Student: The target is a DUF2726 domain-containing protein from Morganellaceae, and the binder is a nanobody, numbered sequentially along its chain.

Target: MSYLKQQFLTEEESKLLVILQENVKGNYHVFCKVRLSEFLYSSQKMGSSEFFNEFEIVNTITLPFAIYDTLENHLVAVVSFKKTIEKANLLENQDIKVIHLTMLKDALTNSELSNVYSDSF

Starting design: QVQLVESGGGMVQPGGSLRLSCAASGFSISTSLRHWVRRAPGKGPEWVSTILIYLDDTYYADSVKGRFTISRDNAKNTLYLQMNSLKPEDTALYYCAKRGWDPDRPVKKKIYWGQGTQVTVSS

Here is the predicted structure of the unmutated complex.
């Protein structure tokens, strides 16, 4: 088998990562492109067809930017850029904030981010 | 010790220009985001402009876009705001700002400000 390197982040994704990392509270860390299956799992009986179907759903969804509290050890929020997150209600039902941005400057002014950012201006 | 010192403010007539400077010491401006923020009389702070230093990318509030230009001189450790076509509503105390770690509290961040420089636009 033969593999080639690929670029992990686009230029705009790199800019957004820098903006988020600079602004989030000190105990928050930003992770890129983590599968939803890292945070949610099926409540169905293990081995059932329902379990596998629900696992496949969460295992095919990628969270573009996950804001994680490393002191309290839980996911606080998810940020998407230009493309919305499929099935965002799965996160919102778990009291995880889903924030969608269409322009990089929105990361500097968006009021929904004020709750995850350190002191506002 | 982190310090930011703004200068270059003054009184100008509508349509005039000013260039603000922010001299930084105790840290390098080249490492992160740098901001201009203003506070008009009787109002809270309003974000004006941000520069993402390492990618040299700039962002502006809609109220100033096309009239103001944020820039830097890394060698002088100085941030600038060129303000053209000034309007009376631009009258405010202008600050440069950065986020940084709070030296008194682990894993906490705080905003560092200068004392500000006054810009007054009136006929």
């Amino acid at each position: 088998m033969s593999y080639l390197k690929q670029q992990f982040l686009t230029e705009e994704e790199s800019k957004l990562l820098v903006i988020l990392q600079e602004n989030v509270k000190g105990n928050y860390h930003v992770f890129c492109k983590v599968r939803l299956s890292e945070f949610l799992y099926s409540s169905q009986k293990m081995g059932s067809s329902e379990f596998f179907n629900e696992f496949e759903i969460v295992n095919t969804i990628t969270l573009p930017f996950a804001i994680y509290d490393t002191l309290e050890n839980h996911l606080v929020a998810v940020v998407s850029f230009k493309k919305t997150i499929e099935k965002a209600n799965l996160l919102e039902n778990q009291d995880i904030k889903v924030i969608h941005l269409t322009m990089l400057k929105d990361a500097l002014t968006n009021s929904e981010l004020s709750n995850v950012y350190s002191d506002s201006f | 010790q982190v310090q930011l010192v703004e200068s270059g403010g003054g009184m100008v007539q509508p349509g005039g220009s000013l260039r603000l400077s922010c001299a930084a010491s105790g840290f390098s401006i080249s490492t992160s985001l740098r901001h201009w923020v203003r506070r008009a009389p009787g109002k809270g702070p309003e974000w004006v402009s941000t520069i993402l230093i390492y990618l040299d990318d700039t962002y502006y509030a809609d109220s100033v876009k096309g009239r103001f230009t944020i820039s830097r001189d890394n060698a002088k450790n100085t941030l600038y705001l060129q303000m053209n076509s000034l309007k009376p509503e631009d009258t405010a105390l202008y600050y440069c700002a950065k986020r940084g770690w709070d030296p008194d509290r682990p894993v906490k961040k705080k905003i560092y400000w200068g004392q500000g420089t006054q810009v007054t636009v009136s006929s």

How does this design sit?

Tutor: The structures and binding effects here are computed, so experiments might show something different. The binder's CDR1 and CDR2 lie against the target's helical residues from K15 to E22 and L104 to L108, with binder D57 and D62 forming salt bridges to target K15 and K105, respectively. CDR3 reaches the target around N23 and S118, while binder H35, V37, P45, A97, R99, I111 and W113 surround target F121.

Student: Does T to N at position 31 strengthen or weaken the complex?

Tutor: It is predicted to do neither. Neither residue makes lasting contact with the target from this CDR1 position, so the starting design remains the current lead.

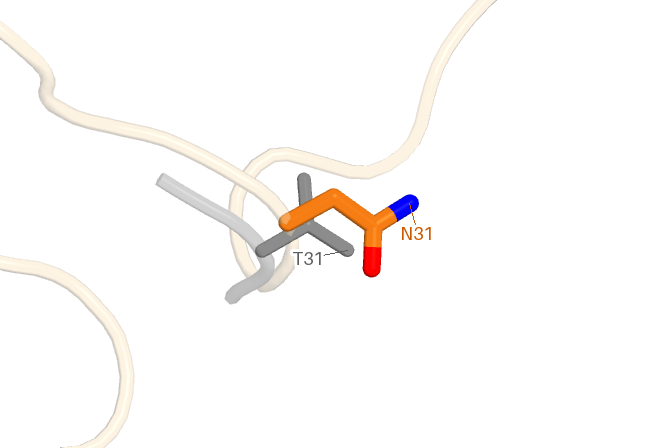
T to N at position 31, with the old side chain gray and the new orange; target residues, blue in close-ups, are too distant to appear. Only one of the repeated predictions is pictured each time, with dashes for its possible hydrogen bonds; the discussion ignores those that don't recur across predictions.

Student: Which way does R to Y at position 99 shift affinity?

Tutor: Sharply downward, in the prediction. In CDR3, R99 hydrogen-bonds to target N23, S118 and the backbone of D119. With tyrosine, the binder has no reliable placement, perhaps because a rigid, neutral ring cannot reproduce those bonds. The change is dropped.

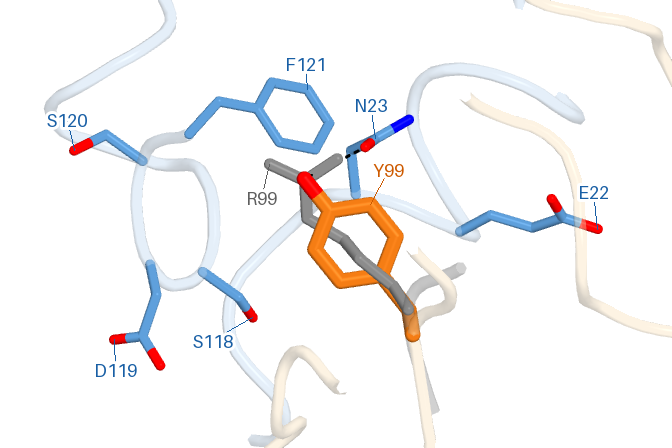
R to Y at position 99, near target N23, S118, D119 and F121.

Student: Is L to N at position 52 beneficial, detrimental or neutral?

Tutor: Neutral, as modelled. L52 in CDR2 rests against target K15 and V18, which asparagine only grazes. That packing seems dispensable, though the current lead keeps leucine.

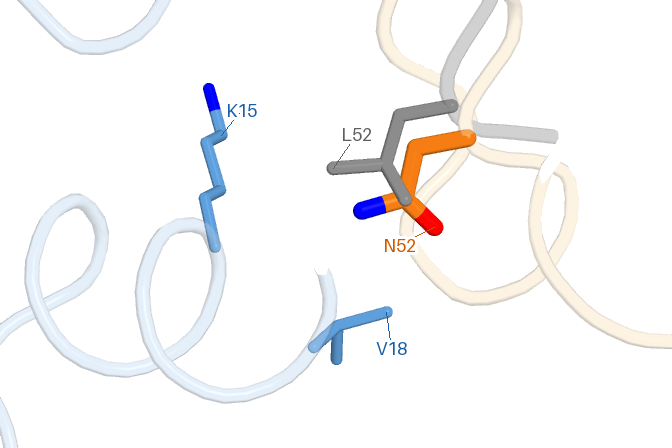
L to N at position 52, beside target K15 and V18.

Student: Will the target be bound less tightly after Y to N at position 54 and Y to R at position 59?

Tutor: Yes, far less tightly, by prediction. In CDR2, Y54 touches target V18, and Y59 lies across target L104, K105 and L108. The variant has no dependable arrangement on the target. Lost aromatic packing or a positive charge near target K105 could be responsible, but the changes cannot be judged separately. Neither is kept.

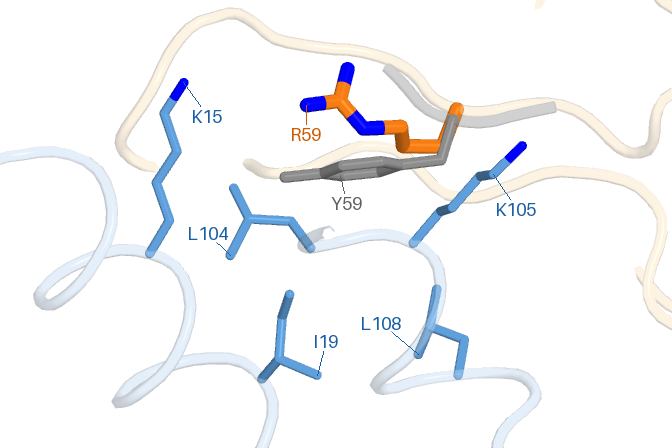
Y to R at position 59, near target L104, K105 and L108.

Student: Would the binder bind better or worse after R to Q at position 99?

Tutor: Much worse, the prediction says, and its placement becomes uncertain. Glutamine can form hydrogen bonds, but it is shorter than arginine and uncharged, so it may fail to link target N23, S118 and D119. Arginine stays.

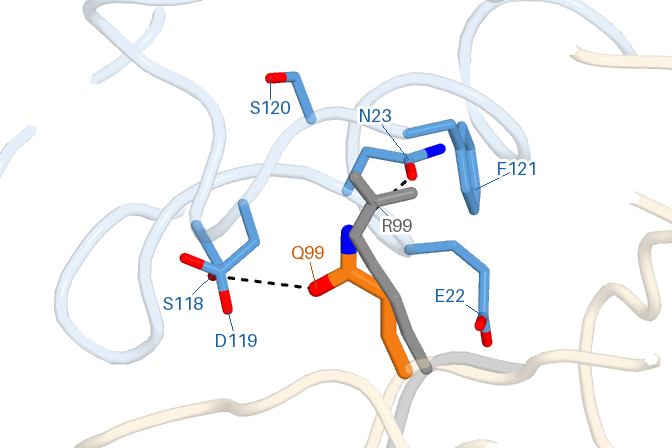
R to Q at position 99, with target N23, S118 and D119.

Student: Does I to E at position 111 make the complex stronger or weaker?

Tutor: Far weaker, as computed. I111 in CDR3 sits against target D119, S120 and F121, whereas the glutamate variant finds no convincing fit. An acid probably suits neither the negative aspartate nor the nonpolar ring, and the change is set aside.

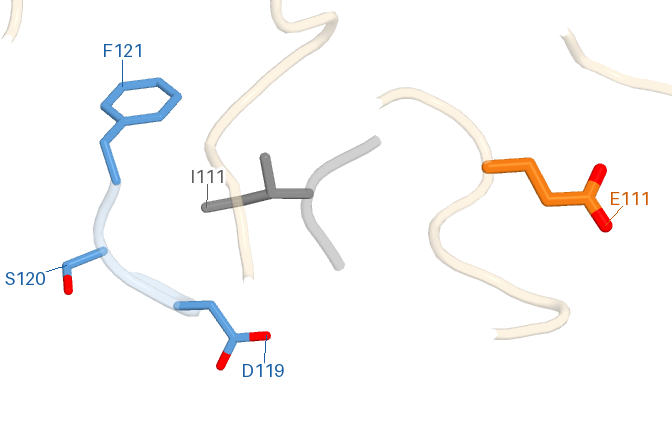
I to E at position 111, laid onto the earlier design's pose beside target D119, S120 and F121.

Student: Where does affinity go with T to N at position 31 plus V to N at position 107?

Tutor: Upward; it is predicted to rise, and this becomes the current lead. Binder position 31 still lacks a stable contact, and N107 in CDR3 only brushes target G26 and N27, as valine does. Elsewhere, the backbone of binder L33 gains a hydrogen bond to target E22. Since the change at 31 is neutral alone, the gain may come from 107 or the combination; their own contacts do not explain it.

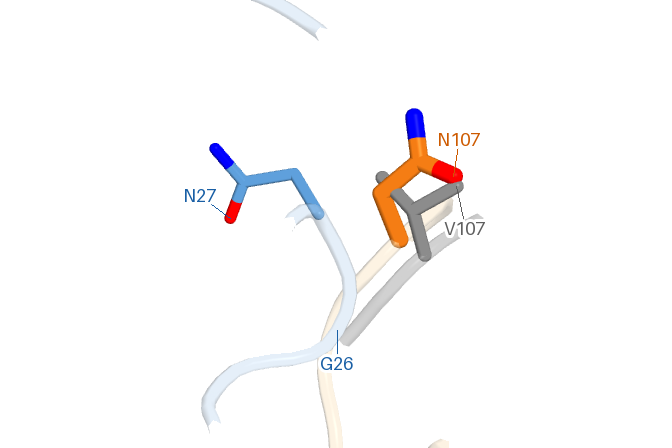
V to N at position 107, near target G26 and N27.

Student: How would you label I to D at position 111?

Tutor: Strongly detrimental to predicted binding, so isoleucine stays. Its packing against target D119, S120 and F121 gives way to an uncertain placement. Both acids fare alike, which suggests that charge matters more than length here.

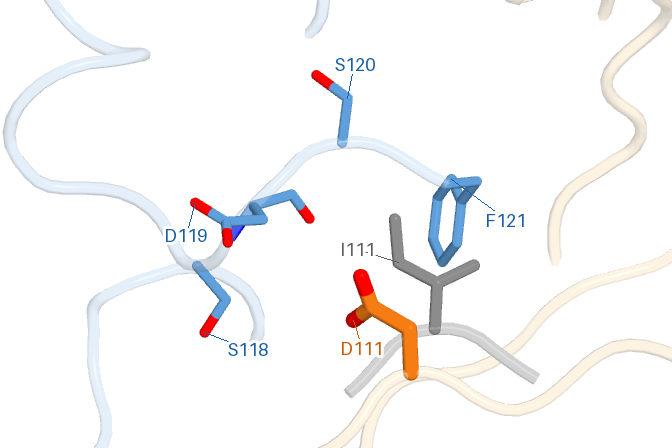
I to D at position 111, beside target S118 through F121.

Student: Is the target held less tightly after H to V at position 35 and K to N at position 109?

Tutor: Yes, the expected hold is much looser. H35 in CDR1 touches target F121, while K109 in CDR3 hydrogen-bonds to the target backbone at Q21, E22 and V24. No trustworthy pose emerges for the variant. Valine may leave a gap, and asparagine may fall short of that backbone, but this step cannot separate the effects. Both changes are dropped.

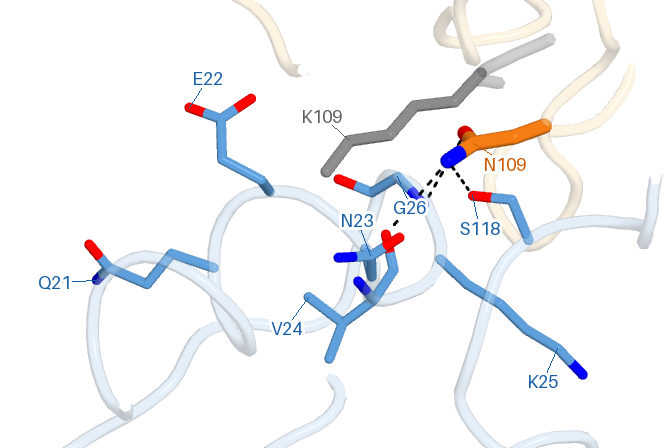
K to N at position 109, near target Q21 through G26.

Student: Is binding better or worse with R to K at position 99?

Tutor: Better, according to the prediction, and lysine joins the current lead. It preserves arginine's hydrogen bonds to target N23, S118 and the D119 backbone, while binder W47 gains contact with target K105. Given the tyrosine and glutamine results, this site seems to want a long, flexible, positive side chain. The local contacts do not show why lysine beats arginine.

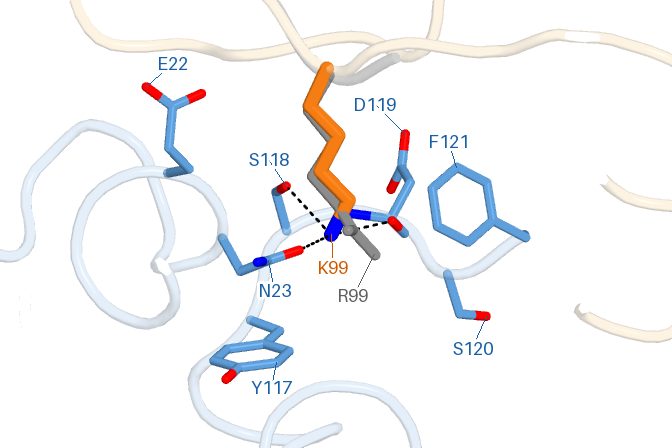
R to K at position 99, among target N23, S118 and D119.

Student: Does Y to L at position 59 strengthen the complex or weaken it?

Tutor: Neither, as modelled, so tyrosine stays. Y59 now touches target I19, L104, K105 and L108, of which leucine retains only L104. Other shifts may compensate: binder L33 reaches target V18, binder H35 hydrogen-bonds to target E22, and binder L52 trades target V18 for I19. A ring is apparently not essential here.

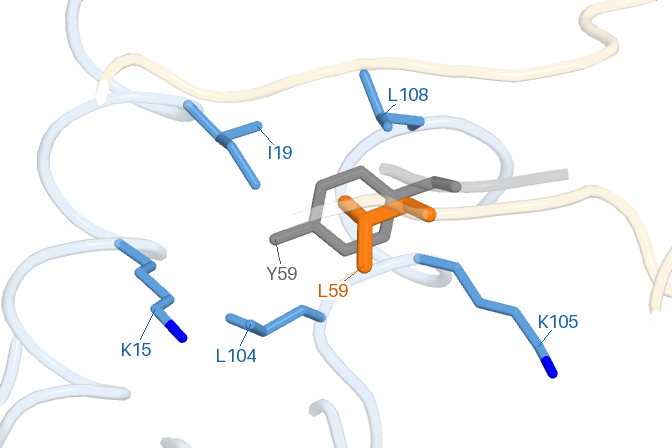
Y to L at position 59, with target I19, L104, K105 and L108.

Student: In which direction do L to W at position 55 and I to Y at position 111 move affinity?

Tutor: Predicted affinity rises, and both enter the current lead. In CDR2, L55 touches only target K15, whereas the broad tryptophan ring covers E11, S14, K15 and V18 along that helix. Y111 keeps isoleucine's target partners. Binder W47 also reaches target F121, binder L52 shifts from target V18 to I19, and binder K99 loses its packing against target N23. This step alone cannot divide the credit.

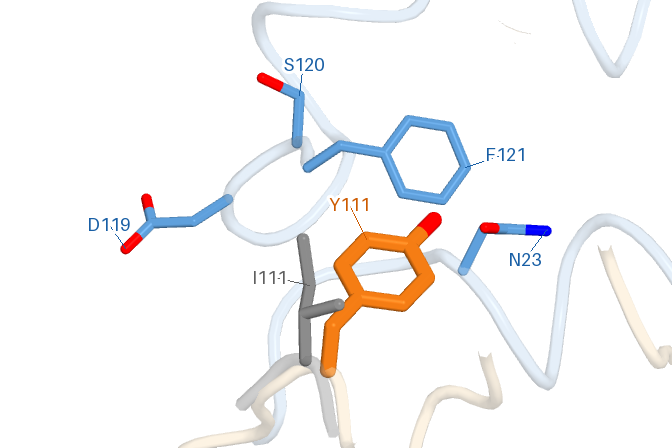
I to Y at position 111, beside target D119, S120 and F121.

Student: Is reverting W to L at position 55 beneficial, detrimental or neutral?

Tutor: Detrimental, as computed. Leucine again touches only target K15. Binder W47 moves from target K105 to L108, binder L52 returns to target V18, and binder Y60 loses a backbone hydrogen bond to target K105, although binder K99 gains one to the backbone of target N23. With binder Y111 unchanged, this isolates a benefit from tryptophan, probably its wider coverage of the helix. W55 stays.

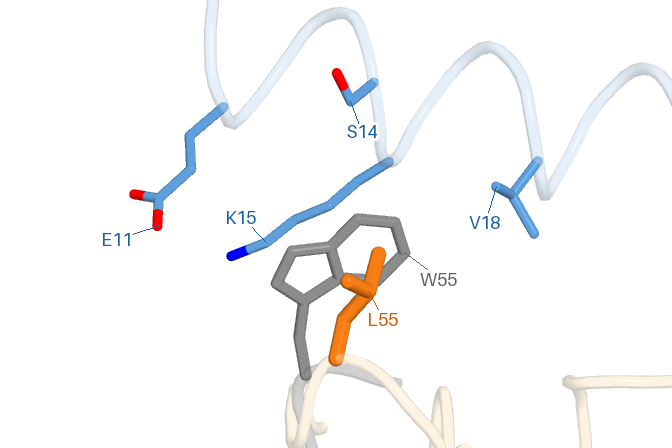
W to L at position 55, against target E11, S14, K15 and V18.

Student: Will L to E at position 52 loosen the hold on the target?

Tutor: Yes, greatly, in the prediction, so leucine remains. L52 lies against target K15 and I19, but with glutamate the binder cannot be placed reliably. Since asparagine is tolerated in the starting design, the likely trouble is burying a charge beside nonpolar helix residues.

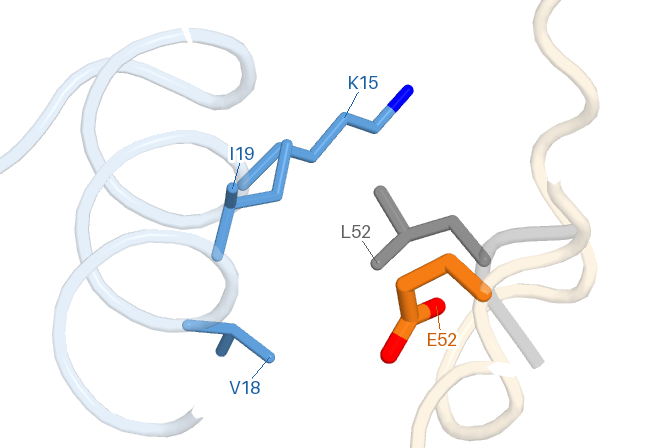
L to E at position 52, near target K15, V18 and I19.

Student: Would the binder do better or worse with S to Y at position 32?

Tutor: Better binding is expected, and this becomes the current lead. This CDR1 position keeps its backbone hydrogen bond to target E22, and the ring adds packing against target V18. Binder N31 also gains a hydrogen bond to target E22. Covering the nonpolar valine and steadying the loop may both help.

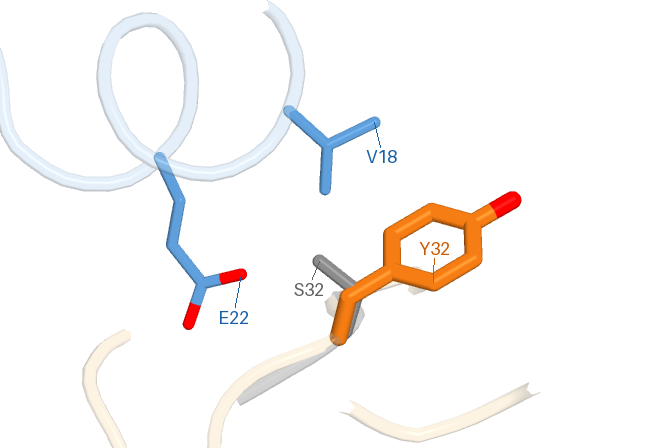
S to Y at position 32, beside target V18 and E22.

Student: Is the complex strengthened or weakened by L to F at position 33?

Tutor: Greatly weakened, as modelled, so the change is dropped. Phenylalanine keeps leucine's packing against target I19 and E22 and adds V18. However, the backbones of binder residues 32 and 33 lose their hydrogen bonds to target E22, and binder N31 loses both its bond and its packing there. The larger ring probably pushes CDR1 out of position.

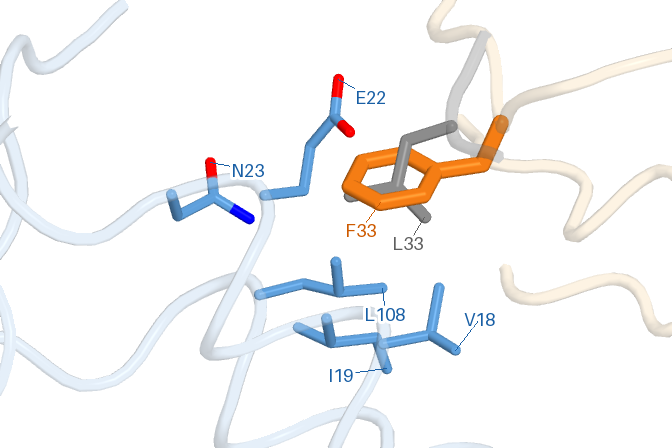
L to F at position 33, near target V18, I19 and E22.

Student: Which design comes out best overall?

Tutor: The one carrying N31, Y32, W55, K99, N107 and Y111. Its predicted binding is far better than the starting design's, and its interface is modelled with confidence.

Final design: QVQLVESGGGMVQPGGSLRLSCAASGFSISNYLRHWVRRAPGKGPEWVSTILIYWDDTYYADSVKGRFTISRDNAKNTLYLQMNSLKPEDTALYYCAKKGWDPDRPNKKKYYWGQGTQVTVSS

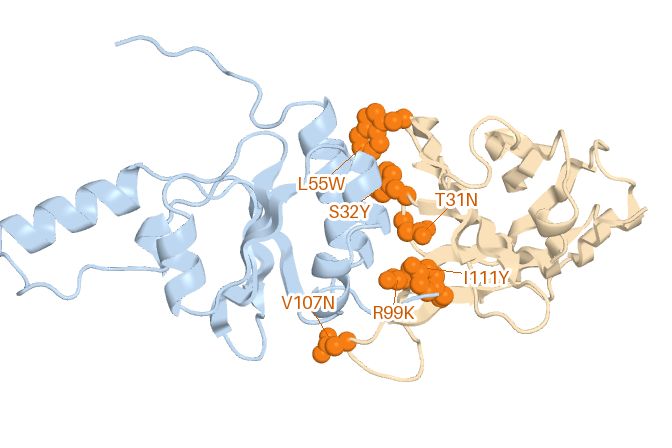
The whole final complex, with the target pale blue, the binder pale orange and side chains that differ from the start as orange spheres.

Student: What does this target want from a binder?

Tutor: The predictions favor aromatic side chains at binder positions 32 and 55 to cover the target helix around V18, with leucine at 33 letting CDR1 hydrogen-bond to target E22. They favor a flexible positive residue at 99, preferably lysine, for target N23, S118 and D119, and an uncharged packing residue such as isoleucine or tyrosine at 111. The best design also retains the pocket around target F121, the salt bridges to target K15 and K105, and binder K109's bonds to the target backbone, though their separate contributions are unresolved.

Binder position 52 tolerates leucine or asparagine, and 59 tyrosine or leucine. The predictions argue against glutamate at 52, either acid at 111, tyrosine or glutamine at 99, phenylalanine at 33, and the pairings of N54 with R59 and V35 with N109.